# Fitting a minibinder to RNA polymerase subunit sigma-24

How does a small protein cover aromatic and aliphatic side chains while accommodating the charged ones beside them? This site on RNA polymerase subunit sigma-24 from Armatimonadota poses that problem for a 64-residue minibinder.

Target sequence: MSAVIEKTRNEAFDEDLILVERHLTGDAAAFELIYRKYYDKVFAIARGVLMDADEAADAVQEVFTLVYRHISRFDRRSKFSTWLFRIAVNRSIQEARKHRHRHRNVELTEAAGKEAPVETEEMDPRVQASLAQLAPQDRALLTLFYWEELSLNEIADSIGCNVNAAKTRLYRARERFRSHYEEEIS

Starting binder: MSKEKEKRIMFILKLFAKNGLITDVLIKKLGKEVYREMIKYIQENPDYTPEEGLKKLKKLKKKQ

This is the structural model for those sequences.
Amino acid sequence: MSAVIEKTRNEAFDEDLILVERHLTGDAAAFELIYRKYYDKVFAIARGVLMDADEAADAVQEVFTLVYRHISRFDRRSKFSTWLFRIAVNRSIQEARKHRHRHRNVELTEAAGKEAPVETEEMDPRVQASLAQLAPQDRALLTLFYWEELSLNEIADSIGCNVNAAKTRLYRARERFRSHYEEEIS
Amino acid sequence: MSKEKEKRIMFILKLFAKNGLITDVLIKKLGKEVYREMIKYIQENPDYTPEEGLKKLKKLKKKQ
Repeated sequence: MSAVIEKTRNEAFDEDLILVERHLTGDAAAFELIYRKYYDKVFAIARGVLMDADEAADAVQEVFTLVYRHISRFDRRSKFSTWLFRIAVNRSIQEARKHRHRHRNVELTEAAGKEAPVETEEMDPRVQASLAQLAPQDRALLTLFYWEELSLNEIADSIGCNVNAAKTRLYRARERFRSHYEEEIS
Repeated sequence: MSKEKEKRIMFILKLFAKNGLITDVLIKKLGKEVYREMIKYIQENPDYTPEEGLKKLKKLKKKQ
């Protein structure tokens, strides 16, 4: 008589927690696995906020540098992905604010050096223009919800607020996008 | 590559469906019927997975 046919999935270890523990106990390969697992998501968050692939790649490197430095302080009360995404969001917003100030201060000297838009990746240039007019934190919300397709709970954790506040902020980000887009088509 | 472009299309469709916006660029690229059916699908299935959404898009494009 087959008494045990199926292993309970409720006892499976969280893959992220296993990788964190391996890293903390000296397994040099573990952090590379964390990097590979999360690179695309961190890049997508950074690209959504910064709207520039080269700037996003630079931000990703800084994000993982910060993750590496602070991973021993990760509080297991929250998901590792949420902790990592908060670092990615915060760093990307900080970089966006730096780039805005830098571009304004050197506008006359860098006008000819700006990279050409990547038209092959643009489906509607008015969408790109409307997203560019948003504050970085609004772009982050739209990226997290519509591109990364995180739940509102995951977004709330990633931006450091309660879920009702995340819902309200997401609604306002959508409304601001709509307003900018309607101006672009008028 | 093709998967990335389709993900960008789905991002715009989802954002526009929630805002009640229309994009002539995507209507031109997808065709009016595919566009209409995707907007309807997104609105009627708020919890679709990304894979389900991409599968639906590919299915509708093949019908054209």

Nothing was assayed; all structures and effects on binding are a model's predictions.

## p.Phe11Lys/p.Lys14Phe

Q: In the binder's first helix, Phe11 rests against target Tyr146 and Trp147, while Lys14 touches Tyr146 and forms a salt bridge with Glu149. With p.Phe11Lys/p.Lys14Phe, would the complex be more or less stable?

A: Far less stable, the model predicts, and it finds no reliable placement for the binder. The ring and the charge probably each lose suitable partners by trading places.

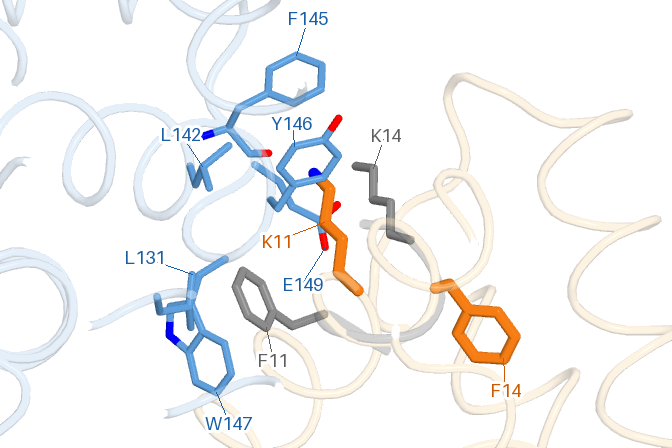
p.Phe11Lys/p.Lys14Phe overlaid on the earlier pose, with old side chains gray, new ones orange, and target residues including Tyr146, Trp147 and Glu149 blue. The close-ups each come from a single predicted structure, whose polar contacts are dashed; only those that persist from model to model count as bonds in the text.

## p.Ile12Arg/p.Val25Pro

Q: Binder Ile12 contacts target Met123 and Val127; binder Val25 meets Met123 and Asp124. Is p.Ile12Arg/p.Val25Pro a help, a hindrance, or neither?

A: A large predicted hindrance, leaving no dependable complex. Arginine may bury a charge among nonpolar groups, and proline may disturb the second helix.

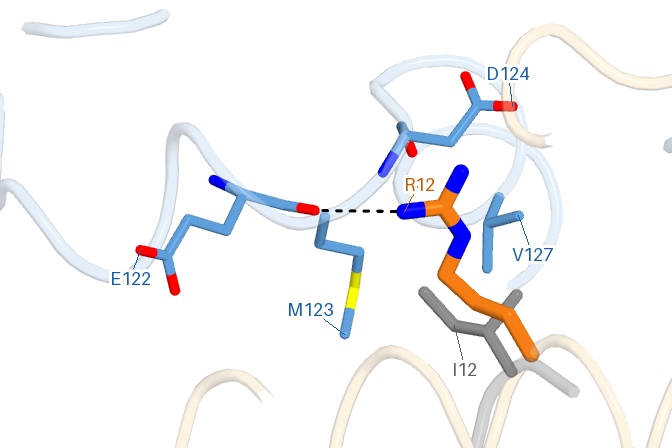
p.Ile12Arg beside target Met123, Asp124 and Val127.

## p.Tyr48Ala/p.Pro50Ile

Q: Binder loop residue Tyr48 has no consistent target contact, and Pro50, in the fourth helix, leans on target Glu149. What happens to binding with p.Tyr48Ala/p.Pro50Ile?

A: Predicted binding improves greatly, making this the running best. Ala48 grazes Glu149, while Ile50 contacts target Trp147 and Glu149 and hydrogen-bonds to the latter through its backbone. Binder Lys7 gains a hydrogen bond to Trp147's backbone and a salt bridge with target Glu148, although binder Lys18 now lies near the similarly charged target Arg174. Isoleucine supplies a backbone NH that proline lacks, which plausibly helps, but neither change is tested alone.

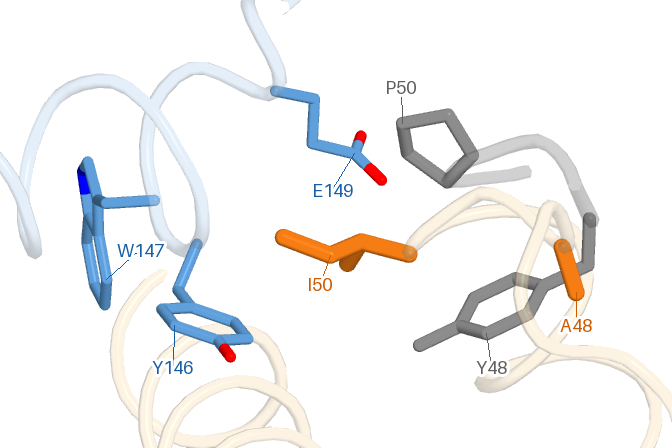
p.Tyr48Ala/p.Pro50Ile beside target Tyr146, Trp147 and Glu149.

## p.Arg8Met/p.Phe11Ile

Q: Binder Arg8 lies against target Met123 and Trp147, and binder Phe11 against Tyr146 and Trp147. Should I worry that p.Arg8Met/p.Phe11Ile might wreck binding?

A: Yes, binding is predicted to worsen sharply, and the binder's position becomes uncertain. Both replacements are hydrophobic, but branched isoleucine probably cannot match a flat ring's fit against aromatic neighbours.

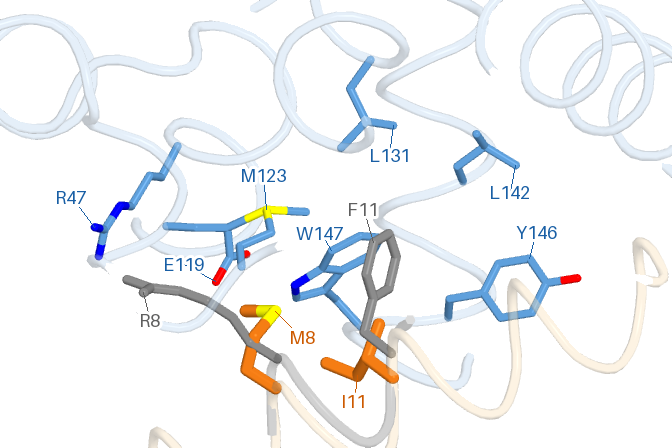
p.Arg8Met/p.Phe11Ile near target Met123, Tyr146 and Trp147.

## p.Phe16Trp/p.Asp24Glu

Q: Binder Phe16 nestles among target Val127, Phe177 and Tyr181. Binder Asp24 forms a salt bridge with target Arg126, close to the negative Asp124. True or false: p.Phe16Trp/p.Asp24Glu would outperform the running best.

A: False, it is expected to underperform badly, with no settled binding arrangement. Tryptophan may be too bulky here, and the longer glutamate may shift the charge pairing.

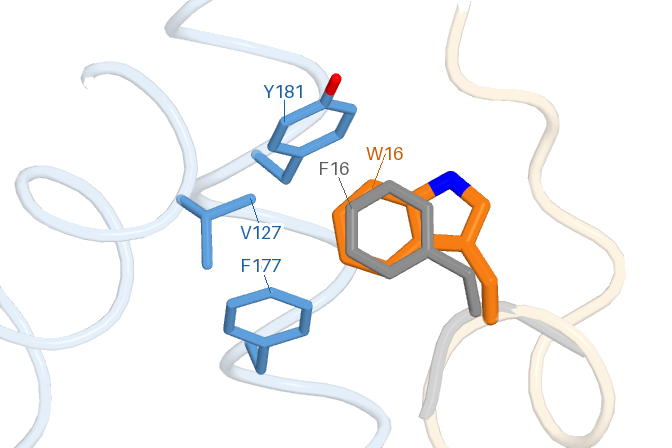
p.Phe16Trp with target Val127, Phe177 and Tyr181.

## p.Arg8Val/p.Phe11Ile

Q: Binder Arg8 and Phe11 both touch target Trp147. Say we engineer in p.Arg8Val/p.Phe11Ile: gain, loss, or no real change in binding?

A: A large predicted loss, without a trustworthy complex. These shorter, beta-branched residues probably cover the tryptophan poorly, and valine may also weaken the helix.

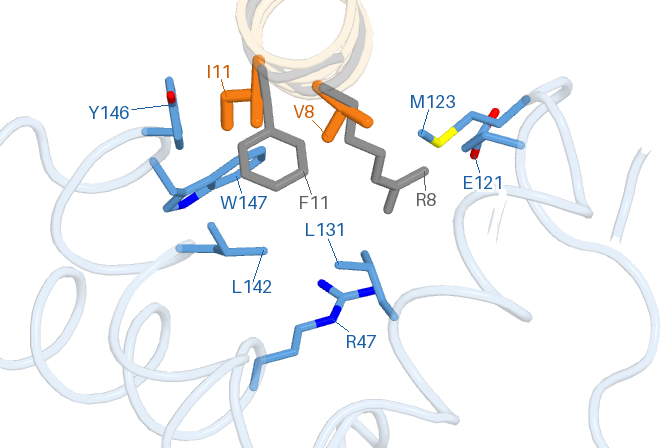
p.Arg8Val/p.Phe11Ile overlaid on the earlier pose near target Met123, Tyr146 and Trp147.

## p.Lys5Thr/p.Leu15Gln

Q: On the binder's first helix, Lys5 has no regular target partner, while Leu15 contacts target Tyr146 and Phe177. Would p.Lys5Thr/p.Leu15Gln make the complex more or less stable?

A: Much less stable in the model, which cannot place the binder reliably. Burying glutamine's polar amide between aromatic rings is a likely cost, though threonine could contribute.

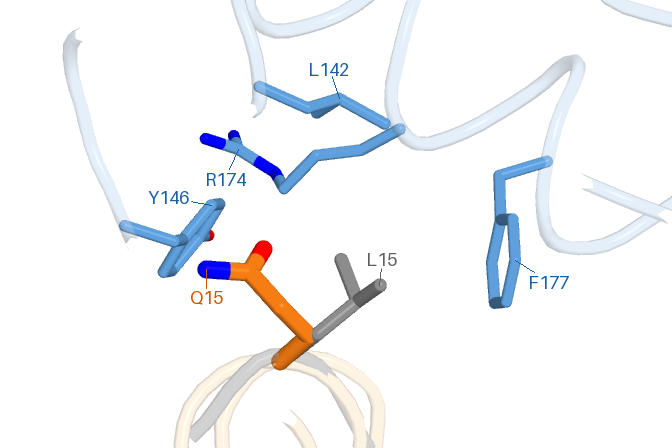
p.Leu15Gln overlaid on the earlier pose near target Tyr146 and Phe177.

## p.Leu15Lys/p.Asn19Lys

Q: Binder Leu15 meets those same rings. One turn along, Asn19 touches target Arg174 and hydrogen-bonds to its backbone, while its own backbone bonds to target Arg178. What is the verdict on p.Leu15Lys/p.Asn19Lys: help, hindrance, or neither?

A: A severe hindrance by prediction, with the interface unresolved. One lysine probably brings charge into a hydrophobic patch, and the other faces positive arginines.

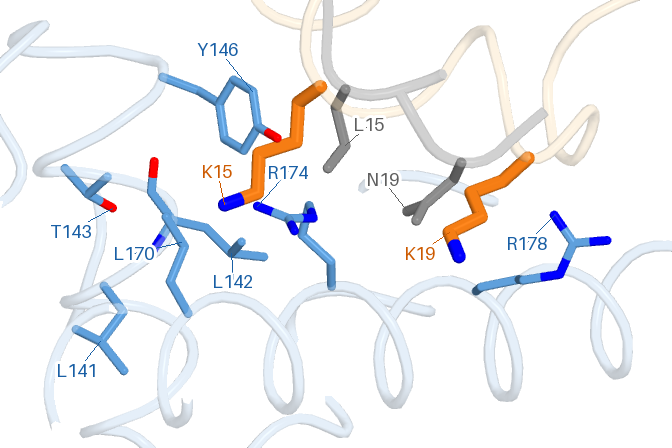
p.Leu15Lys/p.Asn19Lys overlaid on the earlier pose near target Tyr146, Arg174 and Arg178.

## p.Arg8Glu/p.Lys18Leu

Q: Binder Arg8 contacts target Met123 and Trp147, and binder Lys18 rests against target Arg174 despite their like charges. What happens to binding with p.Arg8Glu/p.Lys18Leu?

A: Computed binding deteriorates steeply, and no clear placement emerges. Leucine should remove a repulsion, but the shorter, negative glutamate may be a poor substitute for arginine against tryptophan.

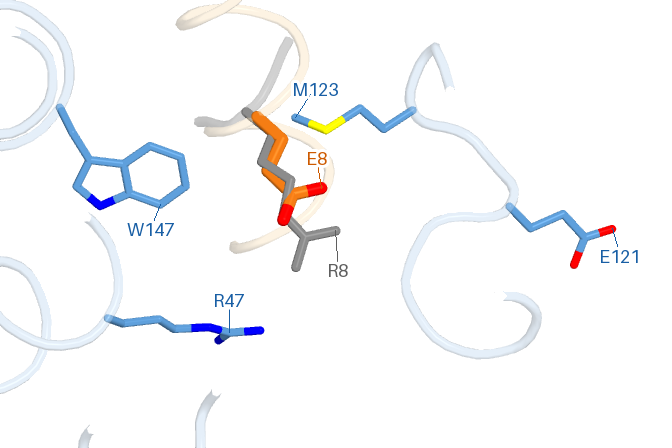
p.Arg8Glu beside target Glu121, Met123 and Trp147.

## p.Ile22Thr/p.Arg36Glu

Q: Binder loop residue Ile22 only brushes target Tyr181, and Arg36, in the binder's third helix, makes no lasting target contact. Should I worry about binding with p.Ile22Thr/p.Arg36Glu?

A: No, the pair is predicted to enhance it, and this variant becomes the running best. Thr22 still brushes Tyr181 and Glu36 gains no partner, so these contacts do not explain the improvement.

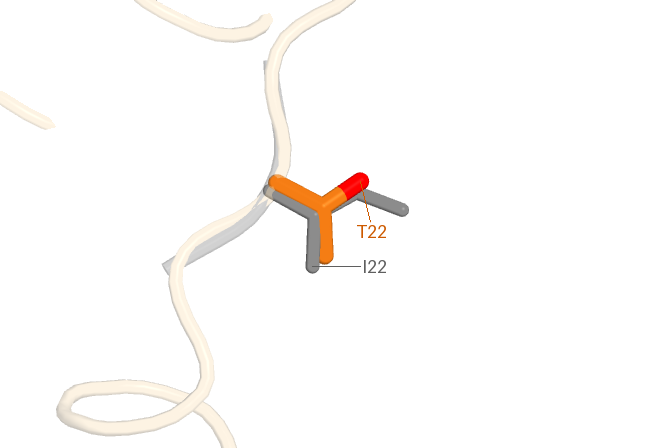
p.Ile22Thr, with no target residue near enough to draw.

## p.Leu15Tyr/p.Asn19Ser

Q: Binder Leu15 sits against target Tyr146 and Phe177. Binder Asn19 touches target Arg174 and Arg178, hydrogen-bonding to the former's backbone. True or false: p.Leu15Tyr/p.Asn19Ser would outperform the running best.

A: False, it falls far behind in the model and lacks a convincing docked position. Tyrosine may crowd the rings, while serine may be too short to keep the hydrogen bond.

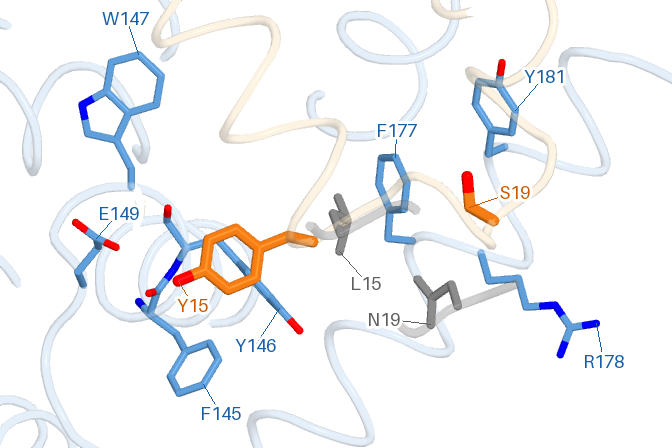
p.Leu15Tyr/p.Asn19Ser overlaid on the earlier pose near target Tyr146, Phe177 and Arg178.

## p.Ser2Asp/p.Thr49Ser

Q: In the binder's loops, Ser2 has no persistent target contact and Thr49 skims target Glu149. Say we introduce p.Ser2Asp/p.Thr49Ser: gain, loss, or no real change?

A: A large loss in predicted binding, although contacts at both positions stay the same. Elsewhere, binder Asp24 loses both its salt bridge with target Arg126 and its unfavourable proximity to target Asp124. These opposing shifts do not readily explain so large a drop.

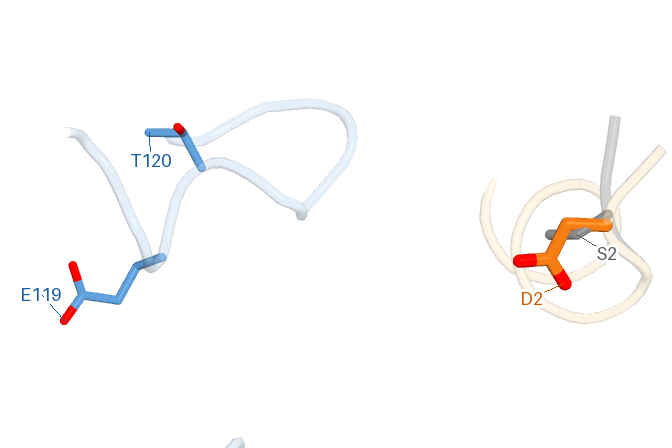
p.Ser2Asp with target Glu119 and Thr120.

## p.Arg8Lys/p.Phe11Leu

Q: Binder Arg8 now hydrogen-bonds to target Gln128 besides touching Met123 and Trp147. Binder Phe11 contacts target Leu131, Tyr146 and Trp147. Would p.Arg8Lys/p.Phe11Leu leave the complex more or less stable?

A: Far less stable, according to the model, with no reliable interface. Preserving charge and hydrophobicity seems insufficient; the flat guanidinium group, the aromatic ring, or both may matter.

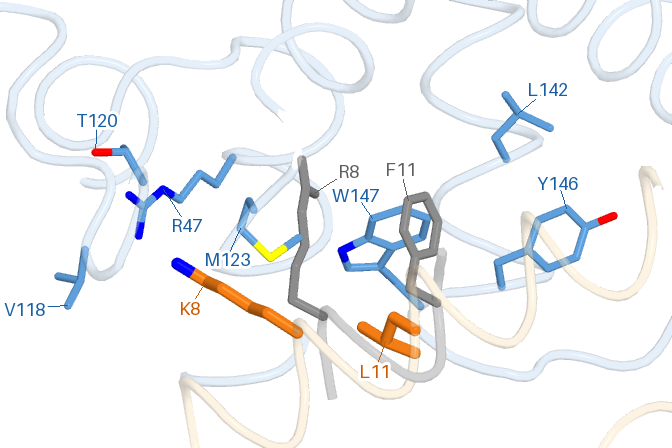
p.Arg8Lys/p.Phe11Leu near target Met123, Tyr146 and Trp147.

## p.Lys5Leu/p.Arg8Leu

Q: Binder Lys5 now touches target Met123, and binder Arg8 engages Met123, Gln128 and Trp147. Is p.Lys5Leu/p.Arg8Leu a help, a hindrance, or neither?

A: A predicted hindrance. Both leucines contact Met123, and Leu8 still reaches Trp147, but the hydrogen bond to Gln128 disappears, possibly explaining the decline. Since the modelled complex survives without Arg8, replacing Phe11 probably contributes to the larger losses seen when both change.

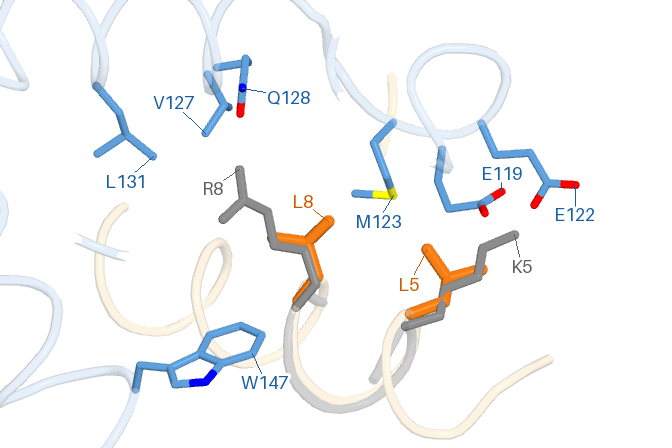
p.Lys5Leu/p.Arg8Leu beside target Met123, Gln128 and Trp147.

## p.Ile9Val/p.Phe16Trp

Q: Binder Ile9 touches target Met123, while binder Phe16 meets target Val127, Phe177 and Tyr181. What happens to binding with p.Ile9Val/p.Phe16Trp?

A: It is expected to deteriorate greatly, with the binder's placement in doubt. Both variants carrying Trp16 fare badly, suggesting crowding, though neither isolates that change.

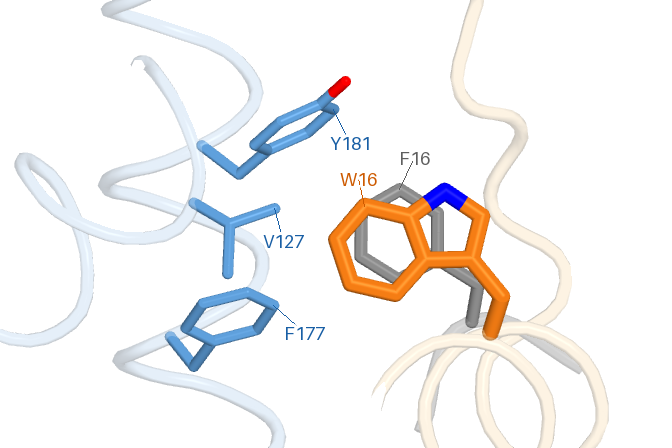
p.Phe16Trp among target Val127, Phe177 and Tyr181.

## The overall best

The best design carries p.Ile22Thr/p.Arg36Glu/p.Tyr48Ala/p.Pro50Ile. It is predicted to bind far better than the start, with a confidently modelled interface.

Final binder: MSKEKEKRIMFILKLFAKNGLTTDVLIKKLGKEVYEEMIKYIQENPDATIEEGLKKLKKLKKKQ

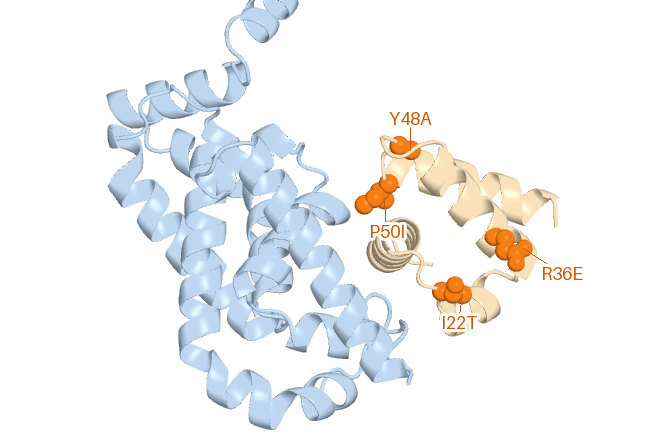
The whole final complex, with the target pale blue, the binder pale orange, and side chains that differ from the start as orange spheres.

## What this target wants

The predictions favor a first helix with a closely fitted hydrophobic face: Phe11 against target Tyr146 and Trp147, aliphatic Ile9 and Ile12 against target Met123, and Leu15 and Phe16 against target Phe177, which binder loop residue Leu21 also covers.

Around that face, they favor polar links from binder Arg8 to target Gln128, binder Lys14 to target Glu149, and binder Asn19 to target Arg174's backbone. At binder position 50, a hydrophobic residue with a free backbone NH appears to suit target Glu149, alongside a small residue at 48.

Because the changes come in pairs, individual preferences remain inferences. The predictions argue against replacing the ring at binder position 11, enlarging 15 or 16, shortening 8, or putting polar or charged side chains at 12 and 15.